Target, a bacterial DUF3387 domain-containing protein: MAKKGKTDPTPTEAQVEQYEMLYPILTNLLVETKELSKKKPDNPLNKLKVQMVNKILLQVKDVLANDPALQFLDMLDDETLPSNSDAVFIIAQYEAAMEQFRSKHYYQDKNTYKMRWHTK

Starting nanobody, numbered sequentially along its chain: QVQLVESGGRLVQTGGSLRLSCAASGDTSGVRNQGWFRQAPGKEREFVAAIVVVLGITYYADSVAGRFTISRDNAKNTVALQMNSLKPEDTAIYYCAASFSVFFDHGYHYWGQGTQVTVSS

The two are predicted to dock like this:
């Protein structure tokens, strides 16, 4: 019996550390992919770039391993190679999931007014 | 302003091993990737290997995958390329490179002066 009802648990300190390292890289990846798409949206993203993107996306999936959004996060297809615009669409979903993850577990301490992560 | 200094290139026999090193200095705070390109006589410069500075993710050209290993010492700001099972077609000038782009094969690079690797049969 596999009871699928586990709630979205509070992240560990290790997950938060990985999140903080990954988030700016993911944001930059999206910006750079948008630049490619702006000029040539239908051109395929080359195989080396697909490999680079997918390795970063796998790290994001590790951070989000227990998050419900994970089931909707796709990898880029390394056989048929996505267009630049398709890559933007996929990568943007990861950035949105990471922002939602932060909003669920990141809060302002009402005594110090500093932003903090809920961690276990 | 990133300065890169390579070392370790030399003559080796087929099947041998060699370790290249690259020290980075200057304002490295924005560097996203470090790695290696190579250029054989009469050919275009080609990608060899890269490592994402913060994440430690590694990438290899198909021609060197399984034989070469890139690593980085974050404290010393140095990158190494361990080259095993060397073949004559690995003969080239190897250039250390640093990039502010997440796509190491794209955008502007800072380059070292190169170090010659020669693999004899």
């Amino acid at each position: 019996m596999a009871k699928k009802g586990k709630t979205d648990p509070t992240p560990t300190e290790a997950q938060v550390e990985q999140y903080e390292m990954l988030y700016p890289i993911l944001t930059n990846l999206l910006v750079e992919t948008k630049e490619l798409s702006k000029k040539k949206p239908d051109n395929p993203l080359n195989k080396l770039k697909v490999q680079m993107v997918n390795k970063i996306l796998l790290q994001v999936k590790d951070v989000l391993a227990n998050d419900p959004a994970l089931q909707f996060l796709d990898m880029l297809d390394d056989e048929t190679l996505p267009s630049n615009s398709d890559a933007v669409f996929i990568i943007a979903q990861y950035e949105a999931a990471m922002e939602q993850f932060r909003s669920k577990h990141y809060y302002q301490d009402k005594n110090t007014y500093k932003m903090r992560w809920h961690t276990k | 302003q990133v300065q890169l200094v390579e070392s370790g290139g030399r003559l080796v026999q087929t099947g041998g091993s060699l370790r290249l090193s690259c020290a980075a200095s200057g304002d490295t705070s924005g560097v996203r990737n470090q790695g290696w390109f190579r250029q054989a006589p009469g050919k275009e410069r080609e990608f060899v290997a890269a490592i994402v500075v913060v994440l430690g993710i590694t990438y290899y050209a198909d021609s060197v995958a399984g034989r070469f290993t890139i690593s980085r010492d974050n404290a010393k700001n140095t990158v190494a390329l361990q080259m095993n099972s060397l073949k004559p077609e690995d003969t080239a000038i190897y250039y250390c490179a640093a990039s502010f782009s997440v796509f190491f094969d794209h955008g502007y690079h800072y380059w070292g002066q190169g170090t010659q690797v020669t693999v004899s049969s």

Nothing here is measured; all structures and effects on binding are a model's predictions.

## Variant 1

Is binding impaired by V52E, F100Y and F103V together?

Prediction: Yes, severely, so the starting design remains the baseline. The binder's Phe103, in CDR3, rests against target Leu29, Glu32, Lys49 and Val53, whereas its Val52 (CDR2) and Phe100 (CDR3) only graze the target. The variant cannot be placed reliably. Losing the ring at 103 is a plausible cause, though no substitution is isolated.

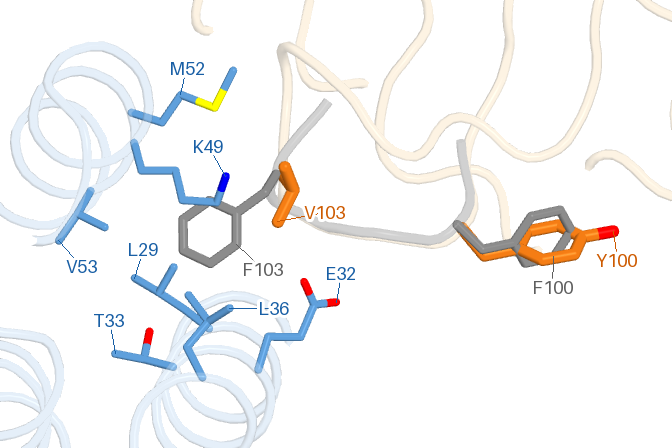
F103V and F100Y overlaid on the baseline pose near target Leu29, Glu32 and Val53, with old side chains gray, new ones orange and target residues blue. Dashes in these pictures mark polar contacts in a single prediction; the description keeps to bonds found in a majority of the models.

## Variant 2

With Y59F and F103H, does the binder become less sticky toward the target?

Prediction: Yes, far less sticky. In CDR2, Tyr59 lies against target Gln51, Met52 and Lys55 and hydrogen-bonds to the Met52 backbone. Phenylalanine lacks the hydroxyl for that bond, while histidine makes binder position 103 smaller and more polar. Either could explain why no convincing complex emerges.

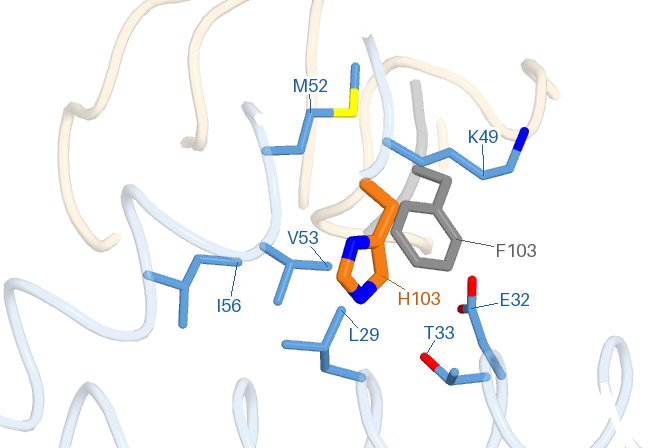
F103H overlaid on the baseline pose near target Leu29, Lys49 and Val53.

## Variant 3

Does the F100L, H106R variant hold on to the target more tightly?

Prediction: Seemingly not; its grip loosens greatly, and its placement is uncertain. In the baseline's CDR3, Phe100 brushes target Glu32 and His106 leans on target Lys49. Arginine could be repelled by that lysine, or leucine could support the loop less well.

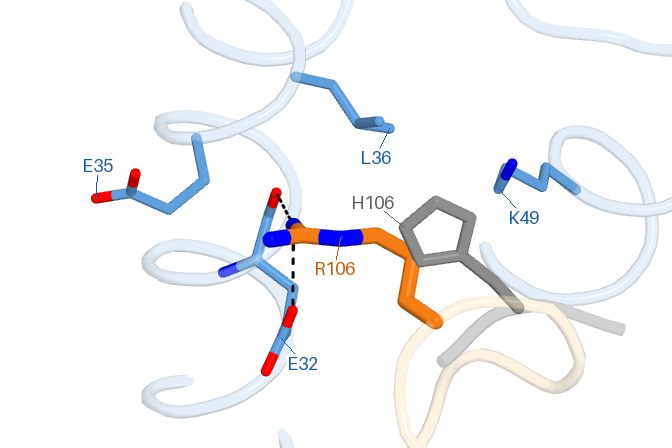
H106R beside target Glu32, Glu35 and Lys49.

## Variant 4

Is the V52I, V102F, F103W variant an improvement on the baseline?

Prediction: No, a step backward. The binder's Val52 skims target Ile25, and its Val102, beside Phe103 in CDR3, fits against target Asn28, Leu29 and Glu32. All three substitutions add bulk, so crowding is possible, but there is no dependable structure to confirm it.

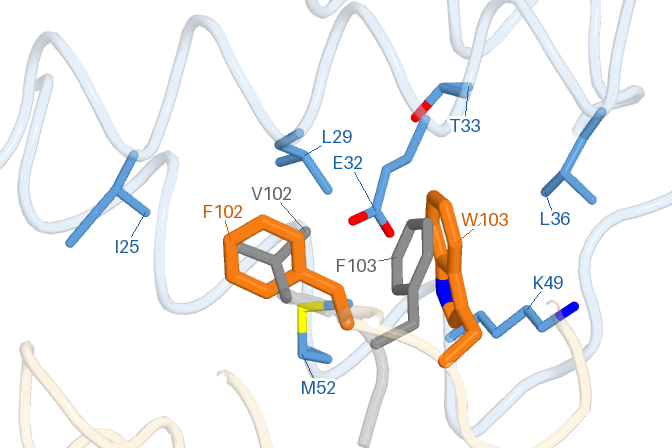
F103W and V102F near target Ile25, Leu29 and Glu32.

## Variant 5

Is binding impaired by R32K and S101A?

Prediction: Not at all; it is greatly enhanced, and this becomes the baseline. In CDR1, Lys32 grazes target Asn28 just as arginine does. In CDR3, Ala101 gives up serine's hydrogen bond to target Glu32, while the backbone of binder Phe103 gains one to that glutamate. The loop may settle better without the hydroxyl, although the effects of the two substitutions cannot be separated.

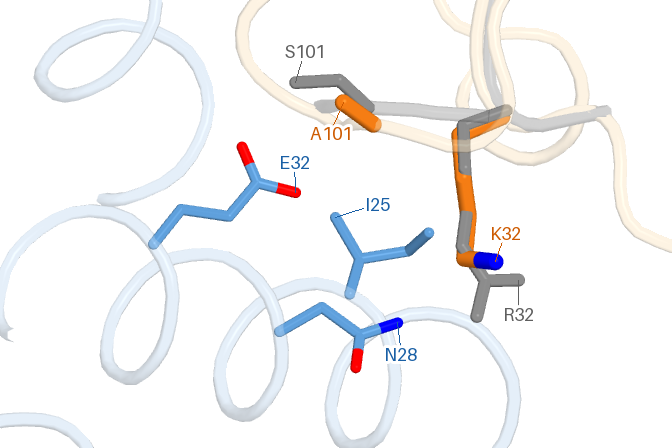
S101A and R32K near target Ile25, Asn28 and Glu32.

## Variant 6

With V102L, does the binder become less sticky toward the target?

Prediction: No, it becomes stickier, and Leu102 is carried forward. Leucine keeps valine's contacts with target Ile25 and Leu29 and its backbone hydrogen bond to Glu32, and also reaches Asn28. Elsewhere, binder Val52 and Phe103 now meet target Met52, while binder Asp105 loses some contacts. The longer nonpolar side chain seems to fill this helical surface better.

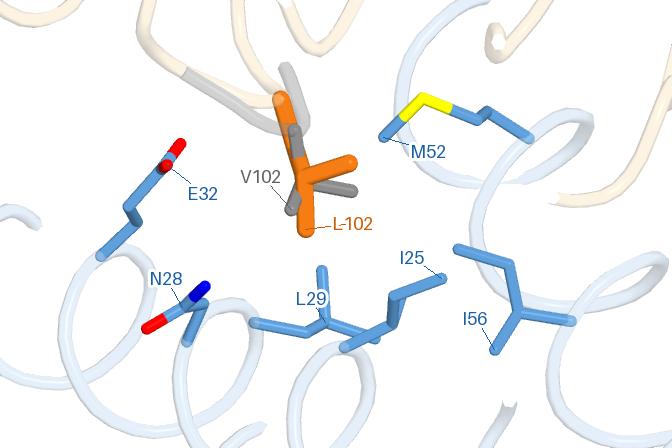
V102L among target Ile25, Asn28, Leu29 and Glu32.

## Variant 7

Does the S99I, Y108P, H109V variant hold on more tightly?

Prediction: Seemingly not; its grip stays similar, and the baseline is unchanged. None of these CDR3 positions consistently touches the target before or after, which may be why even proline is tolerated. Binder Leu102 gains contact with target Met52 without evident benefit.

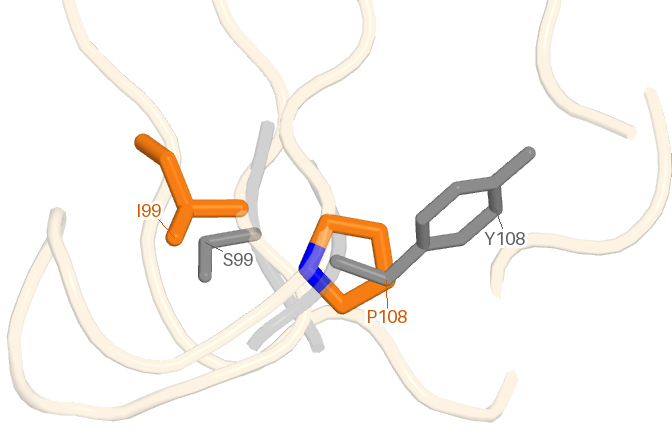
S99I and Y108P, with no target residue close enough to draw.

## Variant 8

Does combining I57Y, A101M and D105W improve on the baseline?

Prediction: No, it is a large step backward, with no trustworthy bound arrangement. In the baseline, CDR2's Ile57 nestles against target Lys55 and Ile56, while CDR3's Ala101 brushes target Glu32 and its Asp105 forms a salt bridge with target Lys49. Tryptophan cannot make that charge pair, and any of the three larger side chains might crowd the interface.

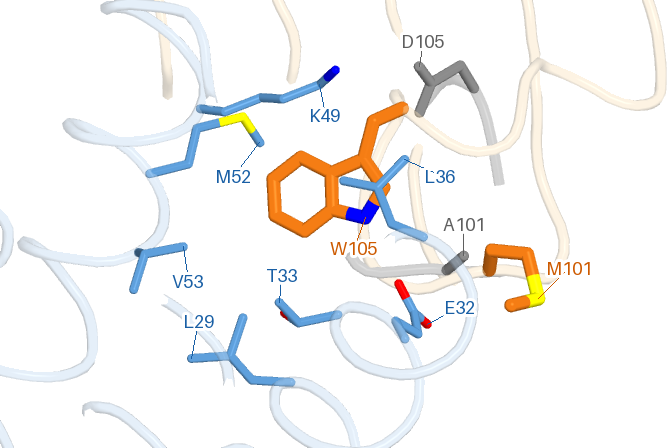
D105W and A101M near target Glu32, Leu36 and Lys49.

## Variant 9

Is binding impaired by G30R and V54A?

Prediction: No, it is preserved, though neither substitution is kept. CDR1 position 30 makes no lasting target contact as glycine or arginine. In CDR2, Val54 sits against target Met21 and Ile25, which alanine scarcely reaches, suggesting that this contact contributes little.

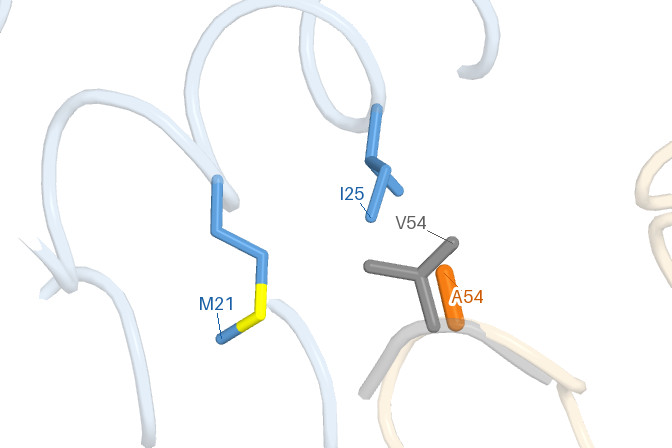
V54A beside target Met21 and Ile25.

## Variant 10

With L102N, does the binder become less sticky?

Prediction: Yes, far less sticky, and it cannot be positioned with confidence. Asparagine is close to leucine in size but offers a polar amide to target Ile25 and Leu29. Burying an amide without hydrogen-bond partners is costly, so this lone substitution suggests that binder position 102 needs nonpolar character.

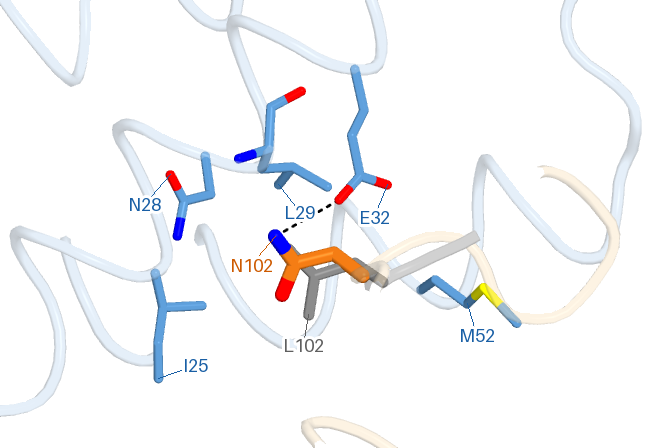
L102N near target Ile25, Asn28 and Leu29.

## Variant 11

Does the K32S, V54D, F103V variant hold on more tightly?

Prediction: Seemingly not; its grip loosens sharply, leaving no clear binding mode. Serine shortens a binder side chain that only grazes target Asn28, and aspartate brings charge toward nonpolar target Met21 and Ile25. Valine removes the Phe103 ring, whose contacts now extend to target Leu36 and Met52. The last two substitutions are the likelier causes.

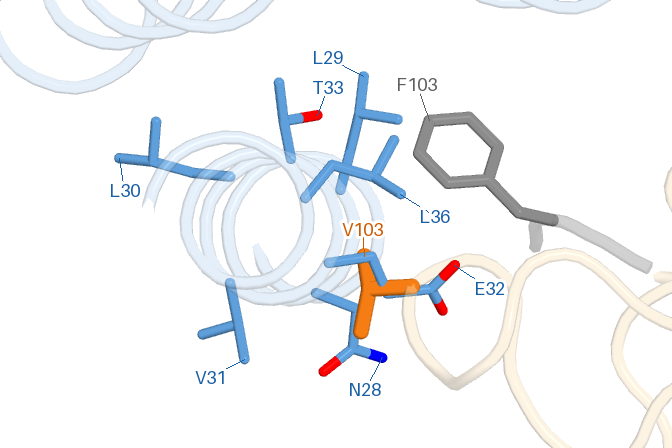
F103V overlaid on the baseline pose near target Leu29, Glu32 and Leu36.

## Variant 12

Is the F104W, H106A, H109V variant an improvement on the baseline?

Prediction: Yes, an improvement, and all three CDR3 substitutions are carried forward. Positions 104 and 109 have no steady hold on the target before or after. Binder His106, by now touching target Glu32 and hydrogen-bonding to Glu35, gives way to an alanine that hardly reaches Glu32. Binder Lys32 and Tyr59 gain packing against target Asn28 and Leu48 respectively, while binder Val54 leaves target Ile25. These shifts do not clearly explain the gain.

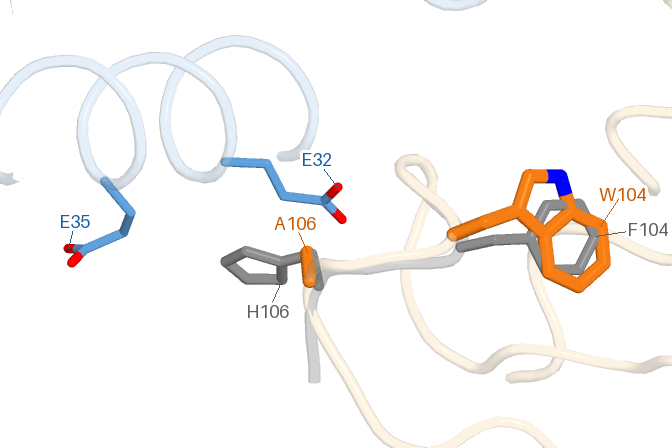
H106A and F104W with target Glu32 and Glu35.

## Variant 13

Is binding impaired by L102K and F103Y?

Prediction: Yes, severely, and no reliable complex is found. Lysine puts a charge where binder Leu102 covers target Ile25 and Leu29, while tyrosine adds a hydroxyl to the closely surrounded ring at 103. The L102N result casts suspicion on lysine, but this pair alone cannot settle it.

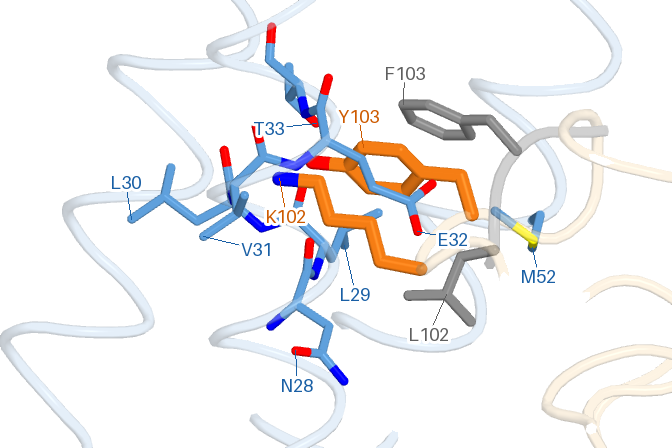
F103Y and L102K overlaid on the baseline pose near target Asn28, Leu29 and Glu32.

## Variant 14

With D105G, does the binder become less sticky toward the target?

Prediction: Yes, far less sticky, with its position on the target in doubt. Glycine removes the carboxylate that pairs with target Lys49. That salt bridge probably matters, although glycine may also make CDR3 too flexible.

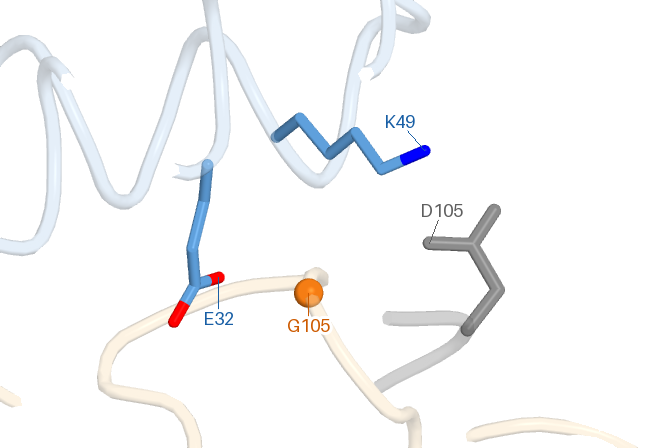
D105G overlaid on the baseline pose near target Glu32 and Lys49.

## Variant 15

Does the F103M variant hold on more tightly?

Prediction: Seemingly not; its grip loosens greatly. Methionine retains the backbone hydrogen bond to target Glu32 and contact with Leu36 and Lys49, but loses the packing against Leu29, Glu32, Thr33, Met52 and Val53. Being nonpolar is apparently insufficient: a slender, flexible chain does not fill the space as a broad ring does.

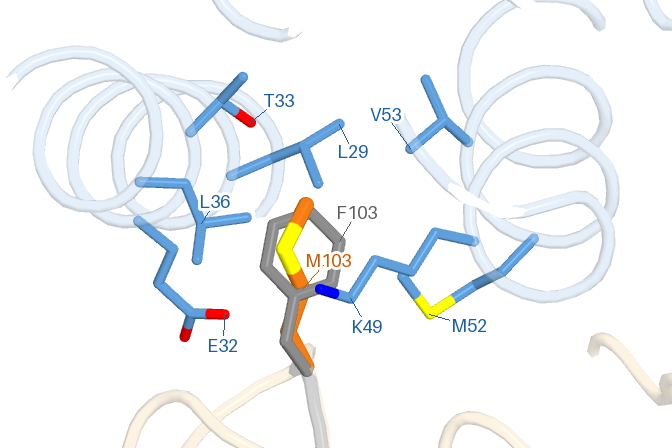
F103M among target Leu29, Leu36, Lys49 and Val53.

## Variant 16

Is F103Y alone an improvement on the baseline?

Prediction: No, roughly equal, so Phe103 stays. Tyrosine keeps all of phenylalanine's contacts and adds a hydrogen bond to target Thr33, while binder Lys32 loses its packing against target Asn28. Since the hydroxyl is tolerated here, L102K is the likely cause of the loss in variant 13.

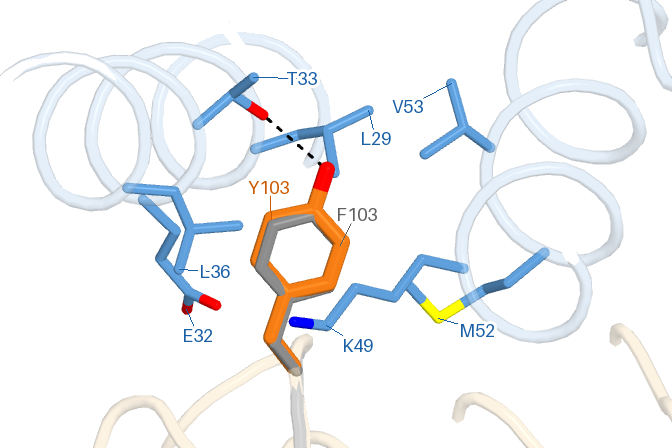
F103Y among target Leu29, Glu32, Thr33 and Val53.

## What does this target want from a binder?

The best design is variant 12, which carries R32K, S101A, V102L, F104W, H106A and H109V. It has a confidently modelled interface and is predicted to bind far better than the start.

Its sequence: QVQLVESGGRLVQTGGSLRLSCAASGDTSGVKNQGWFRQAPGKEREFVAAIVVVLGITYYADSVAGRFTISRDNAKNTVALQMNSLKPEDTAIYYCAASFALFWDAGYVYWGQGTQVTVSS

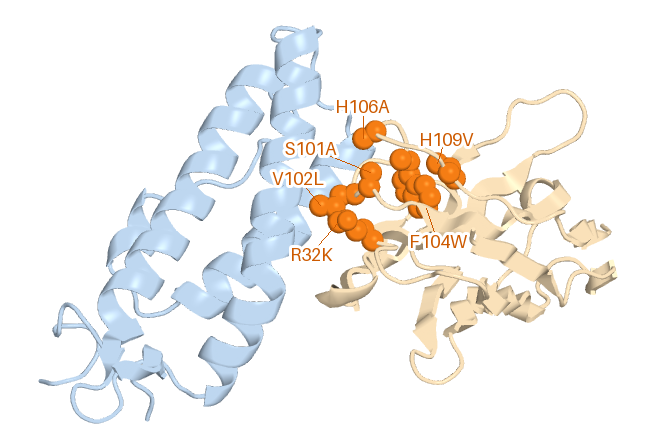
The final complex, with the target pale blue, the binder pale orange and side chains that differ from the start as orange spheres.

The predictions favor a CDR3 that grips the target's helices through three positions. At 102 they favor leucine, against target Ile25 and Leu29. At 103 they favor phenylalanine or tyrosine, among target Leu29, Leu36, Met52 and Val53. The backbone at both positions hydrogen-bonds to target Glu32. At 105 they favor aspartate, paired with target Lys49. Small alanines at binder positions 101 and 106 accompany gains, though neither is tested alone.

CDR2 supplies much of the remaining modelled interface: Leu55 covers target Met21, Leu22 and Ile25, Ile57 meets target Lys55 and Ile56, and Tyr59 lies against target Leu48, Gln51 and Met52. Their individual importance is untested.

The predictions argue against polar or charged side chains at 102, against giving up the six-membered ring at 103, and against removing the aspartate at 105. Bulky replacements in this stretch also look unfavorable, though they appear only in combinations. Binder positions with no steady target contact, such as 30, 99, 108 and 109, seem the freest to vary.